# Mutating a nanobody against a RinA family activator

The target is a RinA family phage transcriptional activator from Trichococcus.

Target sequence: MKNYTRDYLKGVLREYPSLEKEIHKRRESILNPDSMRVDENTGGIRGSEVGRPTEAVAVKIMDDEGINNLLMHKNAIEITLSQFNKDVQNVVKLRYFEQLCQADVSEQLGLTVAAIRVSENAFLNRLARKLKLMG

Starting nanobody, numbered sequentially along the chain: EVQLVESGGGLVQAGGSLGLSCSASGLNVLLAESGWYRQAPGKQREFVARISRVDTTKYADTVKGRFTISRDNAKNTVYLQMNSLKPEDTAVYYCSSETLSGIEYWGQGTLVTVSS

Co-folded model of the target and the binder:
């Protein structure tokens, strides 16, 4: 695996804990697209959807390319995690989601730093293949 | 949409055992810190058990040694095995899960009644 791919995937993993919030934020933006613009235009209800989402708004959320890209990364990470044993899962959680250094993870999990590095590499390689096949 | 649904509650005799389940949808239990809480009539909700994202467990002193929290990531379910039940264990039991982003979700509860 090339170094730039590895660095990209590490960045994706470090951002994973915020993906749920970002997806929620983007969905809210679609549900309430004109909250500020409607106020500025004195527009009230101008045929825009205010309050309850319709089927058209629900389809727009489902088709949003930004939301779909975030979901693709979130799902790829979660599926890849499920394909490994607990030791690898816990290494990824502590190393990337909690951003602990390898020495701290070694102490907490009772694994050698060499074993942690092997686990990280195995996970990153499979995640890379998953994202390439999905995307 | 996140939902937590408890099941397995019911009536059991003192000294008996009961297993509770908390089935999650829209939330990945593998990546959550999950727990069980209970509320008896006329009392405040109290902590029962918790399992961390790395499977470290914690229990209230009143249930330690009798209750076991676990999770099955493949079934996306959190469990509470309750053994040696006492009448004072009678309560509505709630499942809770906290995501990595710090959002906490709750189930609607399942009633456990322990008769003497």
């Amino acid at each position: 695996m090339k170094n730039y791919t590895r660095d990209y995937l590490k960045g994706v993993l470090r951002e994973y804990p915020s993906l749920e919030k970002e997806i929620h934020k983007r969905r809210e933006s679609i549900l309430n697209p004109d909250s500020m613009r409607v106020d500025e235009n004195t527009g009230g209800i101008r045929g825009s959807e205010v309050g309850r989402p319709t089927e058209a708004v629900a389809v727009k959320i489902m088709d949003d390319e930004g939301i779909n890209n975030l979901l693709m990364h979130k799902n790829a990470i979660e599926i890849t995690l499920s394909q490994f044993n607990k030791d690898v899962q816990n290494v990824v959680k502590l190393r990337y989601f909690e951003q602990l250094c390898q020495a701290d993870v070694s102490e907490q999990l009772g694994l050698t730093v060499a074993a942690i590095r092997v686990s990280e590499n195995a996970f990153l390689n499979r995640l890379a293949r998953k994202l390439k096949l999905m995307g | 949409e996140v939902q937590l649904v408890e099941s397995g509650g019911g009536l059991v005799q003192a000294g008996g055992s009961l297993g509770l389940s908390c089935s999650a949808s829209g939330l990945n239990v593998l990546l959550a810190e999950s727990g069980w809480y209970r509320q008896a009539p006329g009392k405040q909700r109290e902590f029962v058990a918790r399992i961390s994202r790395v499977d470290t467990t914690k229990y209230a002193d009143t249930v330690k040694g009798r209750f076991t929290i676990s999770r099955d990531n493949a079934k996306n379910t959190v469990y509470l095995q309750m053994n040696s039940l006492k009448p004072e264990d009678t309560a509505v039991y709630y499942c809770s899960s906290e995501t990595l982003s710090g959002i906490e979700y709750w189930g609607q509860g399942t009633l456990v009644t322990v008769s003497s």

Every structure and binding outcome here is a computer prediction, not a measurement.

1. Could L31F cost the nanobody some of its grip on the target? Yes, the predicted grip loosens. Leu31, in CDR1, nestles among the target's Tyr16, Glu78, Leu81 and Phe97. With phenylalanine there, the nanobody cannot be placed reliably, which suggests the ring is too bulky for this hollow.

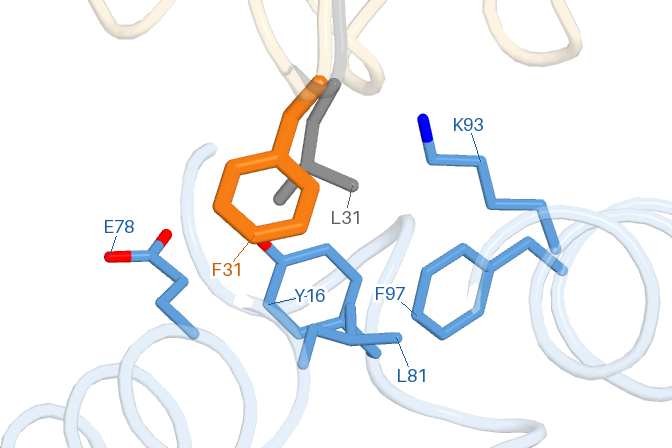
L31F is shown with the old side chain in gray, the new one in orange, and target Tyr16, Glu78, Leu81 and Phe97 in blue. Dashes in these pictures mark polar contacts in a single prediction; the description keeps to bonds found in a majority of the models.

2. Up, down or flat: how does L30F with L31V affect predicted binding? Down. In CDR1, Leu30 rests against target Leu81, Gln89 and Lys93, and its backbone hydrogen-bonds to Lys93. Enlarging it while shrinking Leu31 leaves no trustworthy model of the complex, and this variant alone cannot say which mutation is responsible.

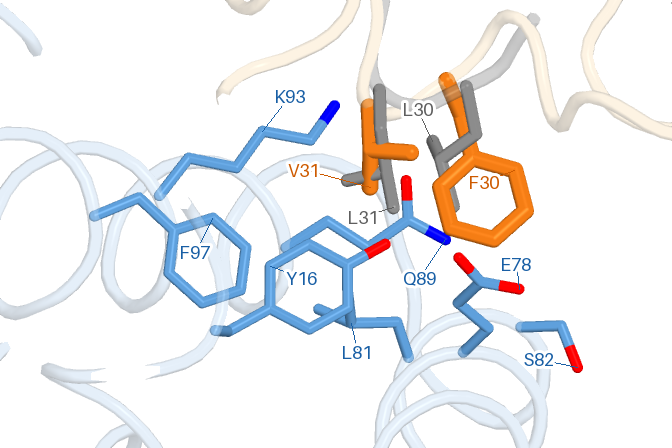
L30F and L31V appear with target Tyr16, Glu78, Leu81, Gln89 and Lys93.

3. What is the expected outcome of I103E? Probably unchanged binding, so the starting design remains the current lead. Neither side chain at this CDR3 position keeps steady contact with the target. Elsewhere, Leu30 slips away from target Gln89 and Leu31 from target Leu81, at no evident cost.

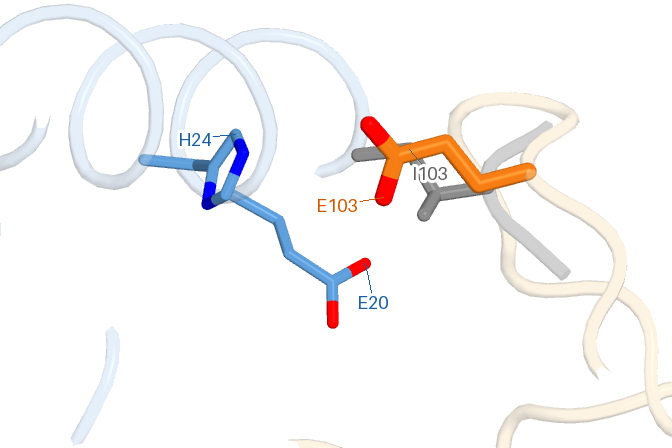
I103E is shown with target Glu20 and His24.

4. What is the net effect of adding L30P and T99N? A net loss in predicted binding, with no dependable binding geometry. Proline restricts the CDR1 backbone where it bonds to target Lys93, while asparagine replaces a CDR3 threonine that touches and hydrogen-bonds to target Glu20. Either could be the problem.

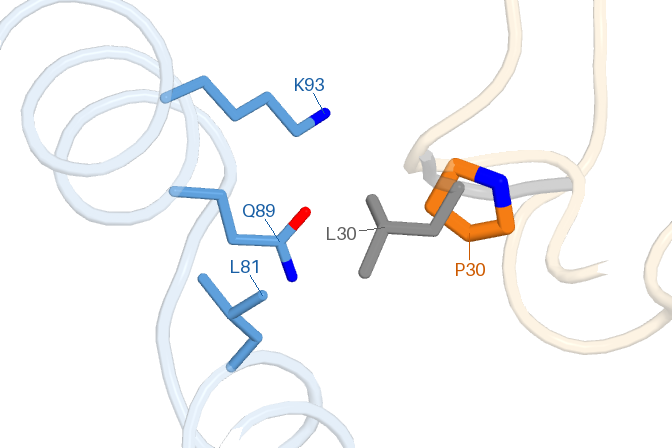
L30P appears with target Leu81, Gln89 and Lys93.

5. How should D55K and S101V affect complex formation? It is predicted to be strongly disfavored. Asp55, in CDR2, forms a salt bridge with target Lys86, which a lysine would presumably repel. Ser101, in CDR3, lies against target Lys21, where valine adds bulk and removes a hydroxyl. The variant's placement is too uncertain to confirm either explanation.

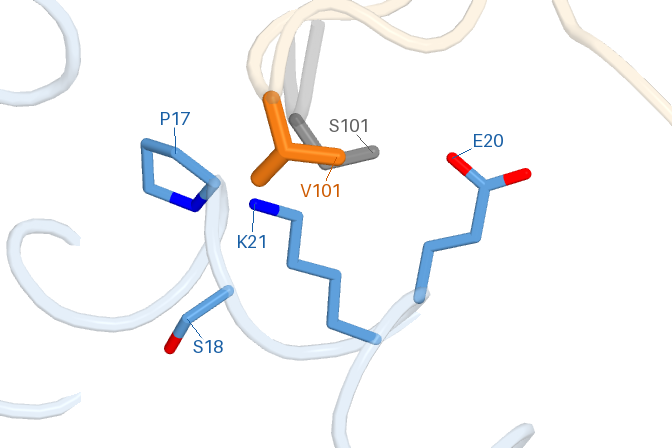
S101V is laid onto the earlier design's pose, beside target Pro17, Ser18, Glu20 and Lys21.

6. Does V54I raise predicted binding? It does, and this variant becomes the current lead. Both side chains at this CDR2 position meet target Asn90 and Leu94. With the partners unchanged, isoleucine's extra carbon may simply cover that surface better.

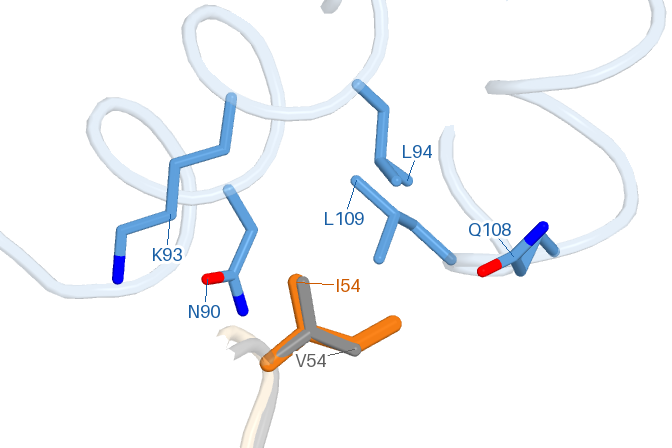
V54I is shown with target Asn90, Lys93 and Leu94.

7. Could S101T weaken the nanobody's hold? Yes, the modelled hold weakens. In the current lead, Ser101 sits against target Lys21 and shares a backbone hydrogen bond with it, whereas threonine only grazes target Pro17. One added methyl group seems enough to spoil a close fit.

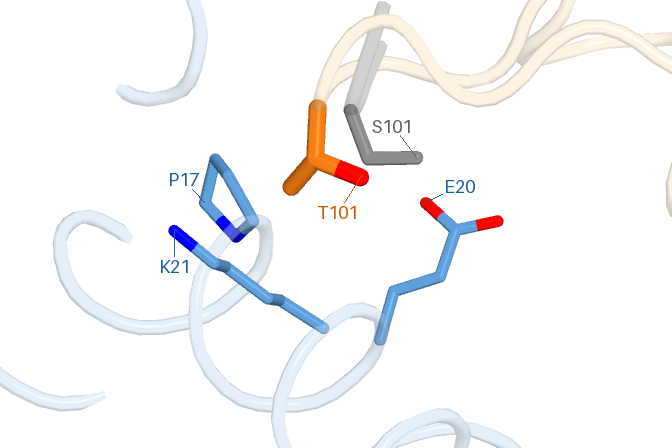
S101T appears with target Pro17, Glu20 and Lys21.

8. Does R53I with I103F send predicted binding up, send it down or leave it flat? Up, and both mutations are kept. In CDR2, Ile53 retains arginine's backbone hydrogen bond to target Lys93 and now also leans on that lysine. In CDR3, Ile103 hardly reached target Lys21, but Phe103 spreads across Glu20, Lys21 and His24. The nanobody's Ser101 also gains hydrogen bonds to the target backbone at Pro17 and Lys21. Both sites look better packed, so neither mutation gets sole credit.

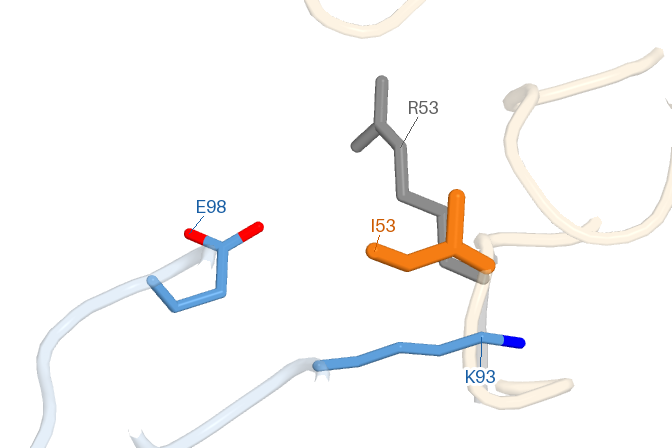
R53I is shown with target Lys93 and Glu98.

9. What should we expect from L100W? Probably diminished binding. Leu100, in CDR3, contacts target Tyr16, Pro17 and Phe97. Tryptophan keeps these partners and reaches Glu98 too, while the nanobody's Leu30 picks up target Gln89. The contacts do not explain the loss, a reminder that touching more need not mean fitting better.

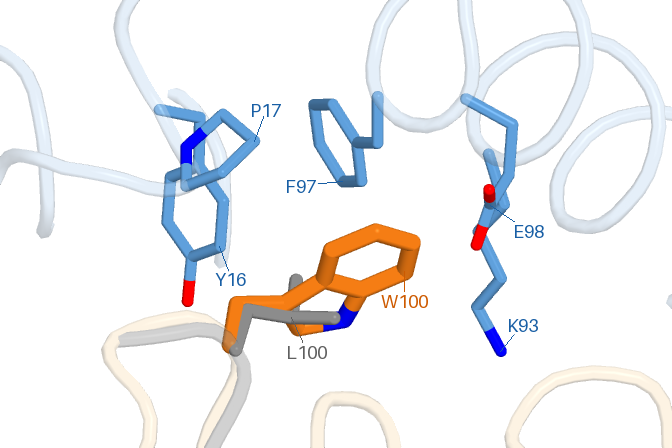
L100W appears with target Tyr16, Pro17, Phe97 and Glu98.

10. What is the net effect of putting Y105R into the current lead? Essentially none on predicted binding, so tyrosine stays. Tyr105, in CDR3, hydrogen-bonds to target Glu20, whereas arginine finds no lasting partner. That bond appears dispensable here.

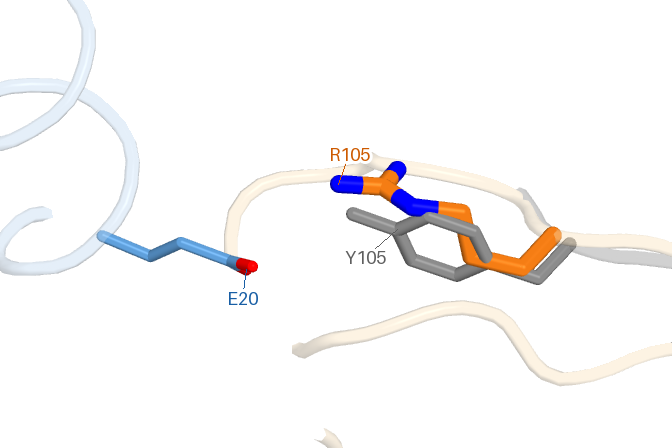
Y105R is shown with target Glu20.

11. What do I54Y and E98R do to complex formation? It is predicted to be favored, and both join the current lead. Tyr54 keeps isoleucine's contacts with target Lys93 and Leu94, gives up Asn90, and hydrogen-bonds to the target's Glu98. The nanobody's own residue 98, in CDR3, makes no steady contact before or after. Meanwhile, Leu30 shifts its packing from target Lys93 to Leu81 and Gln89, and framework Arg71 no longer sits near the like-charged Lys93. The new hydrogen bond is a plausible cause, but an indirect effect of E98R cannot be excluded.

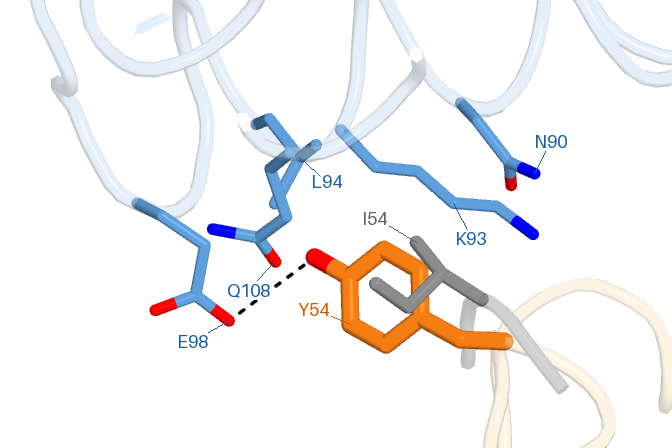
I54Y appears with target Asn90, Lys93, Leu94 and Glu98.

12. Does L31V on its own raise predicted binding? It does, and it is carried forward. Valine still meets target Tyr16 and Glu78 but lets go of Leu81, while the neighboring Leu30 gains target Ser82. A smaller side chain may let CDR1 settle more comfortably. This points to L30F as the trouble in variant 2, although the surrounding design has changed since then.

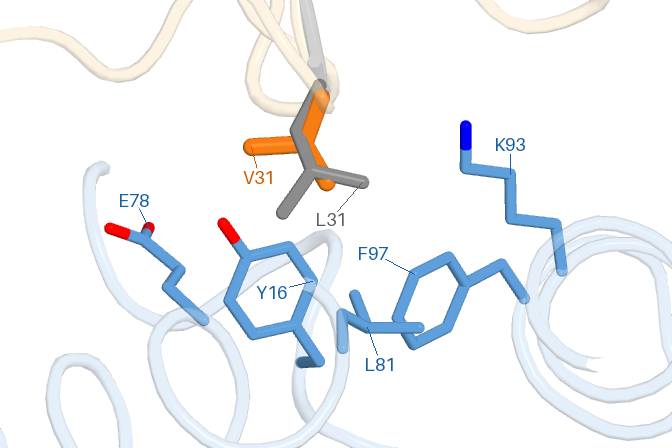
L31V is shown with target Tyr16, Glu78 and Leu81.

13. Could T99R cost the nanobody some grip? Yes, the predicted grip loosens sharply. Arginine trades threonine's hydrogen bond to target Glu20 for a salt bridge, but it also brings positive charge near target Lys74. Ser101 loses its side-chain bonds to the target backbone at Pro17 and Lys21, and Tyr105 loses its bond to Glu20. The repulsion and disturbed loop probably outweigh the new bridge.

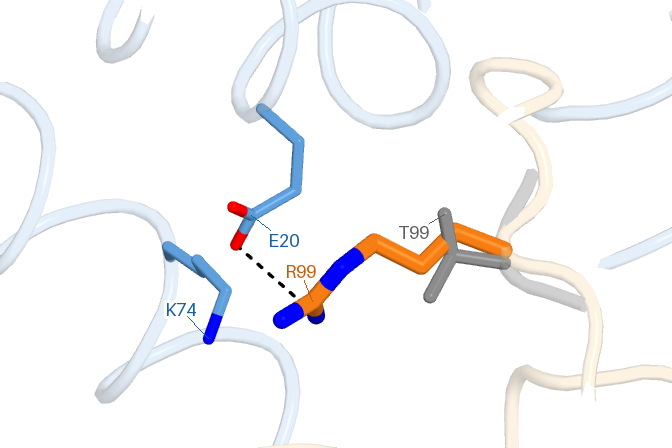
T99R appears with target Glu20 and Lys74.

14. Up, down or flat: where does predicted binding go with D55F and Y105L? Far down, with no reliable arrangement of the complex. Phenylalanine cannot form Asp55's salt bridge to target Lys86, nor can leucine make Tyr105's hydrogen bond to target Glu20. Since Y105R shed that bond harmlessly, suspicion falls on D55F, though it is not tested alone.

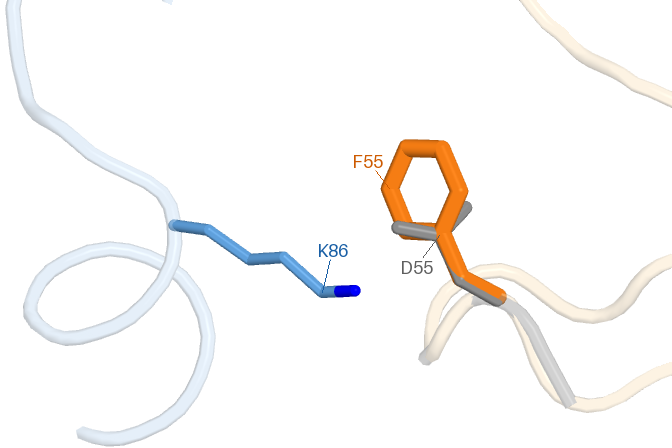
D55F is laid onto the earlier design's pose, beside target Lys86.

15. What is the expected outcome of S101L? Probably much weaker binding. Ser101 tucks against target Glu20 and Lys21, bonds backbone to backbone with Pro17, and uses its hydroxyl to bond to the backbone of Pro17 and Lys21. Leucine is larger, lacks the hydroxyl and yields no convincing complex. Because threonine also fares worse despite its hydroxyl, size likely matters here.

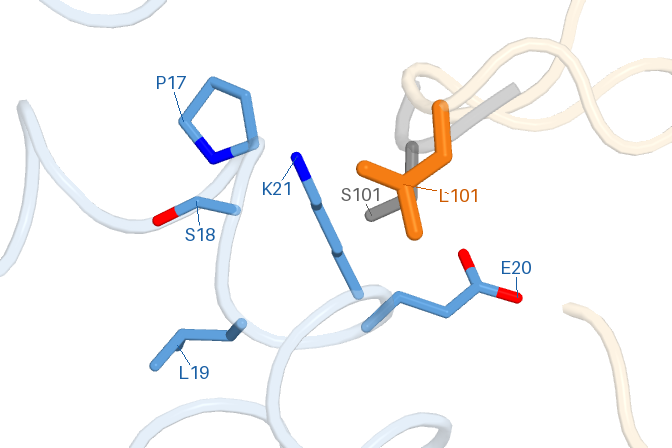
S101L is shown with target Pro17, Ser18, Leu19, Glu20 and Lys21.

The best design overall is variant 12, which carries L31V, R53I, V54Y (by way of isoleucine), E98R and I103F. Its predicted binding is far better than the starting nanobody's, and its interface is modelled with confidence.

Final sequence: EVQLVESGGGLVQAGGSLGLSCSASGLNVLVAESGWYRQAPGKQREFVARISIYDTTKYADTVKGRFTISRDNAKNTVYLQMNSLKPEDTAVYYCSSRTLSGFEYWGQGTLVTVSS

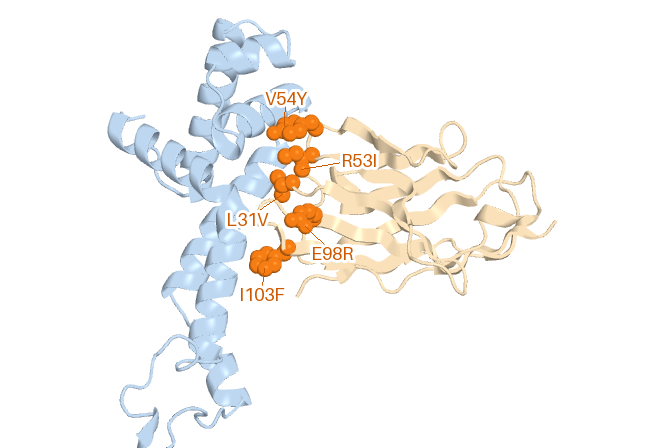
The final complex shows the target in pale blue and the nanobody in pale orange, with side chains that differ from the start as orange spheres.

So what does this target want from a binder? The predictions favor closely fitted side chains from all three loops against its helices. In CDR1, that means modest aliphatic residues: Leu30 against target Leu81, Ser82 and Gln89, and Val31 against target Tyr16 and Glu78. In CDR2, the favored design has hydrophobic Ile53 along target Lys93, Tyr54 covering target Leu94 and bonding to Glu98, and acidic Asp55 facing target Lys86. The backbones of nanobody residues 30 and 53 both hydrogen-bond to target Lys93.

In CDR3, the predictions favor small, polar Thr99 at target Glu20, Leu100 on target Tyr16, Pro17 and Phe97, and compact Ser101 against the target backbone. Aromatic Phe103, introduced alongside Ile53, covers target Glu20, Lys21 and His24, while position 105 accepts either tyrosine or arginine.

The predictions argue against phenylalanine at nanobody position 31, arginine at 99, tryptophan at 100 and enlarging Ser101. Replacing Leu30 or Asp55 also looks risky, though that evidence comes only from paired mutations.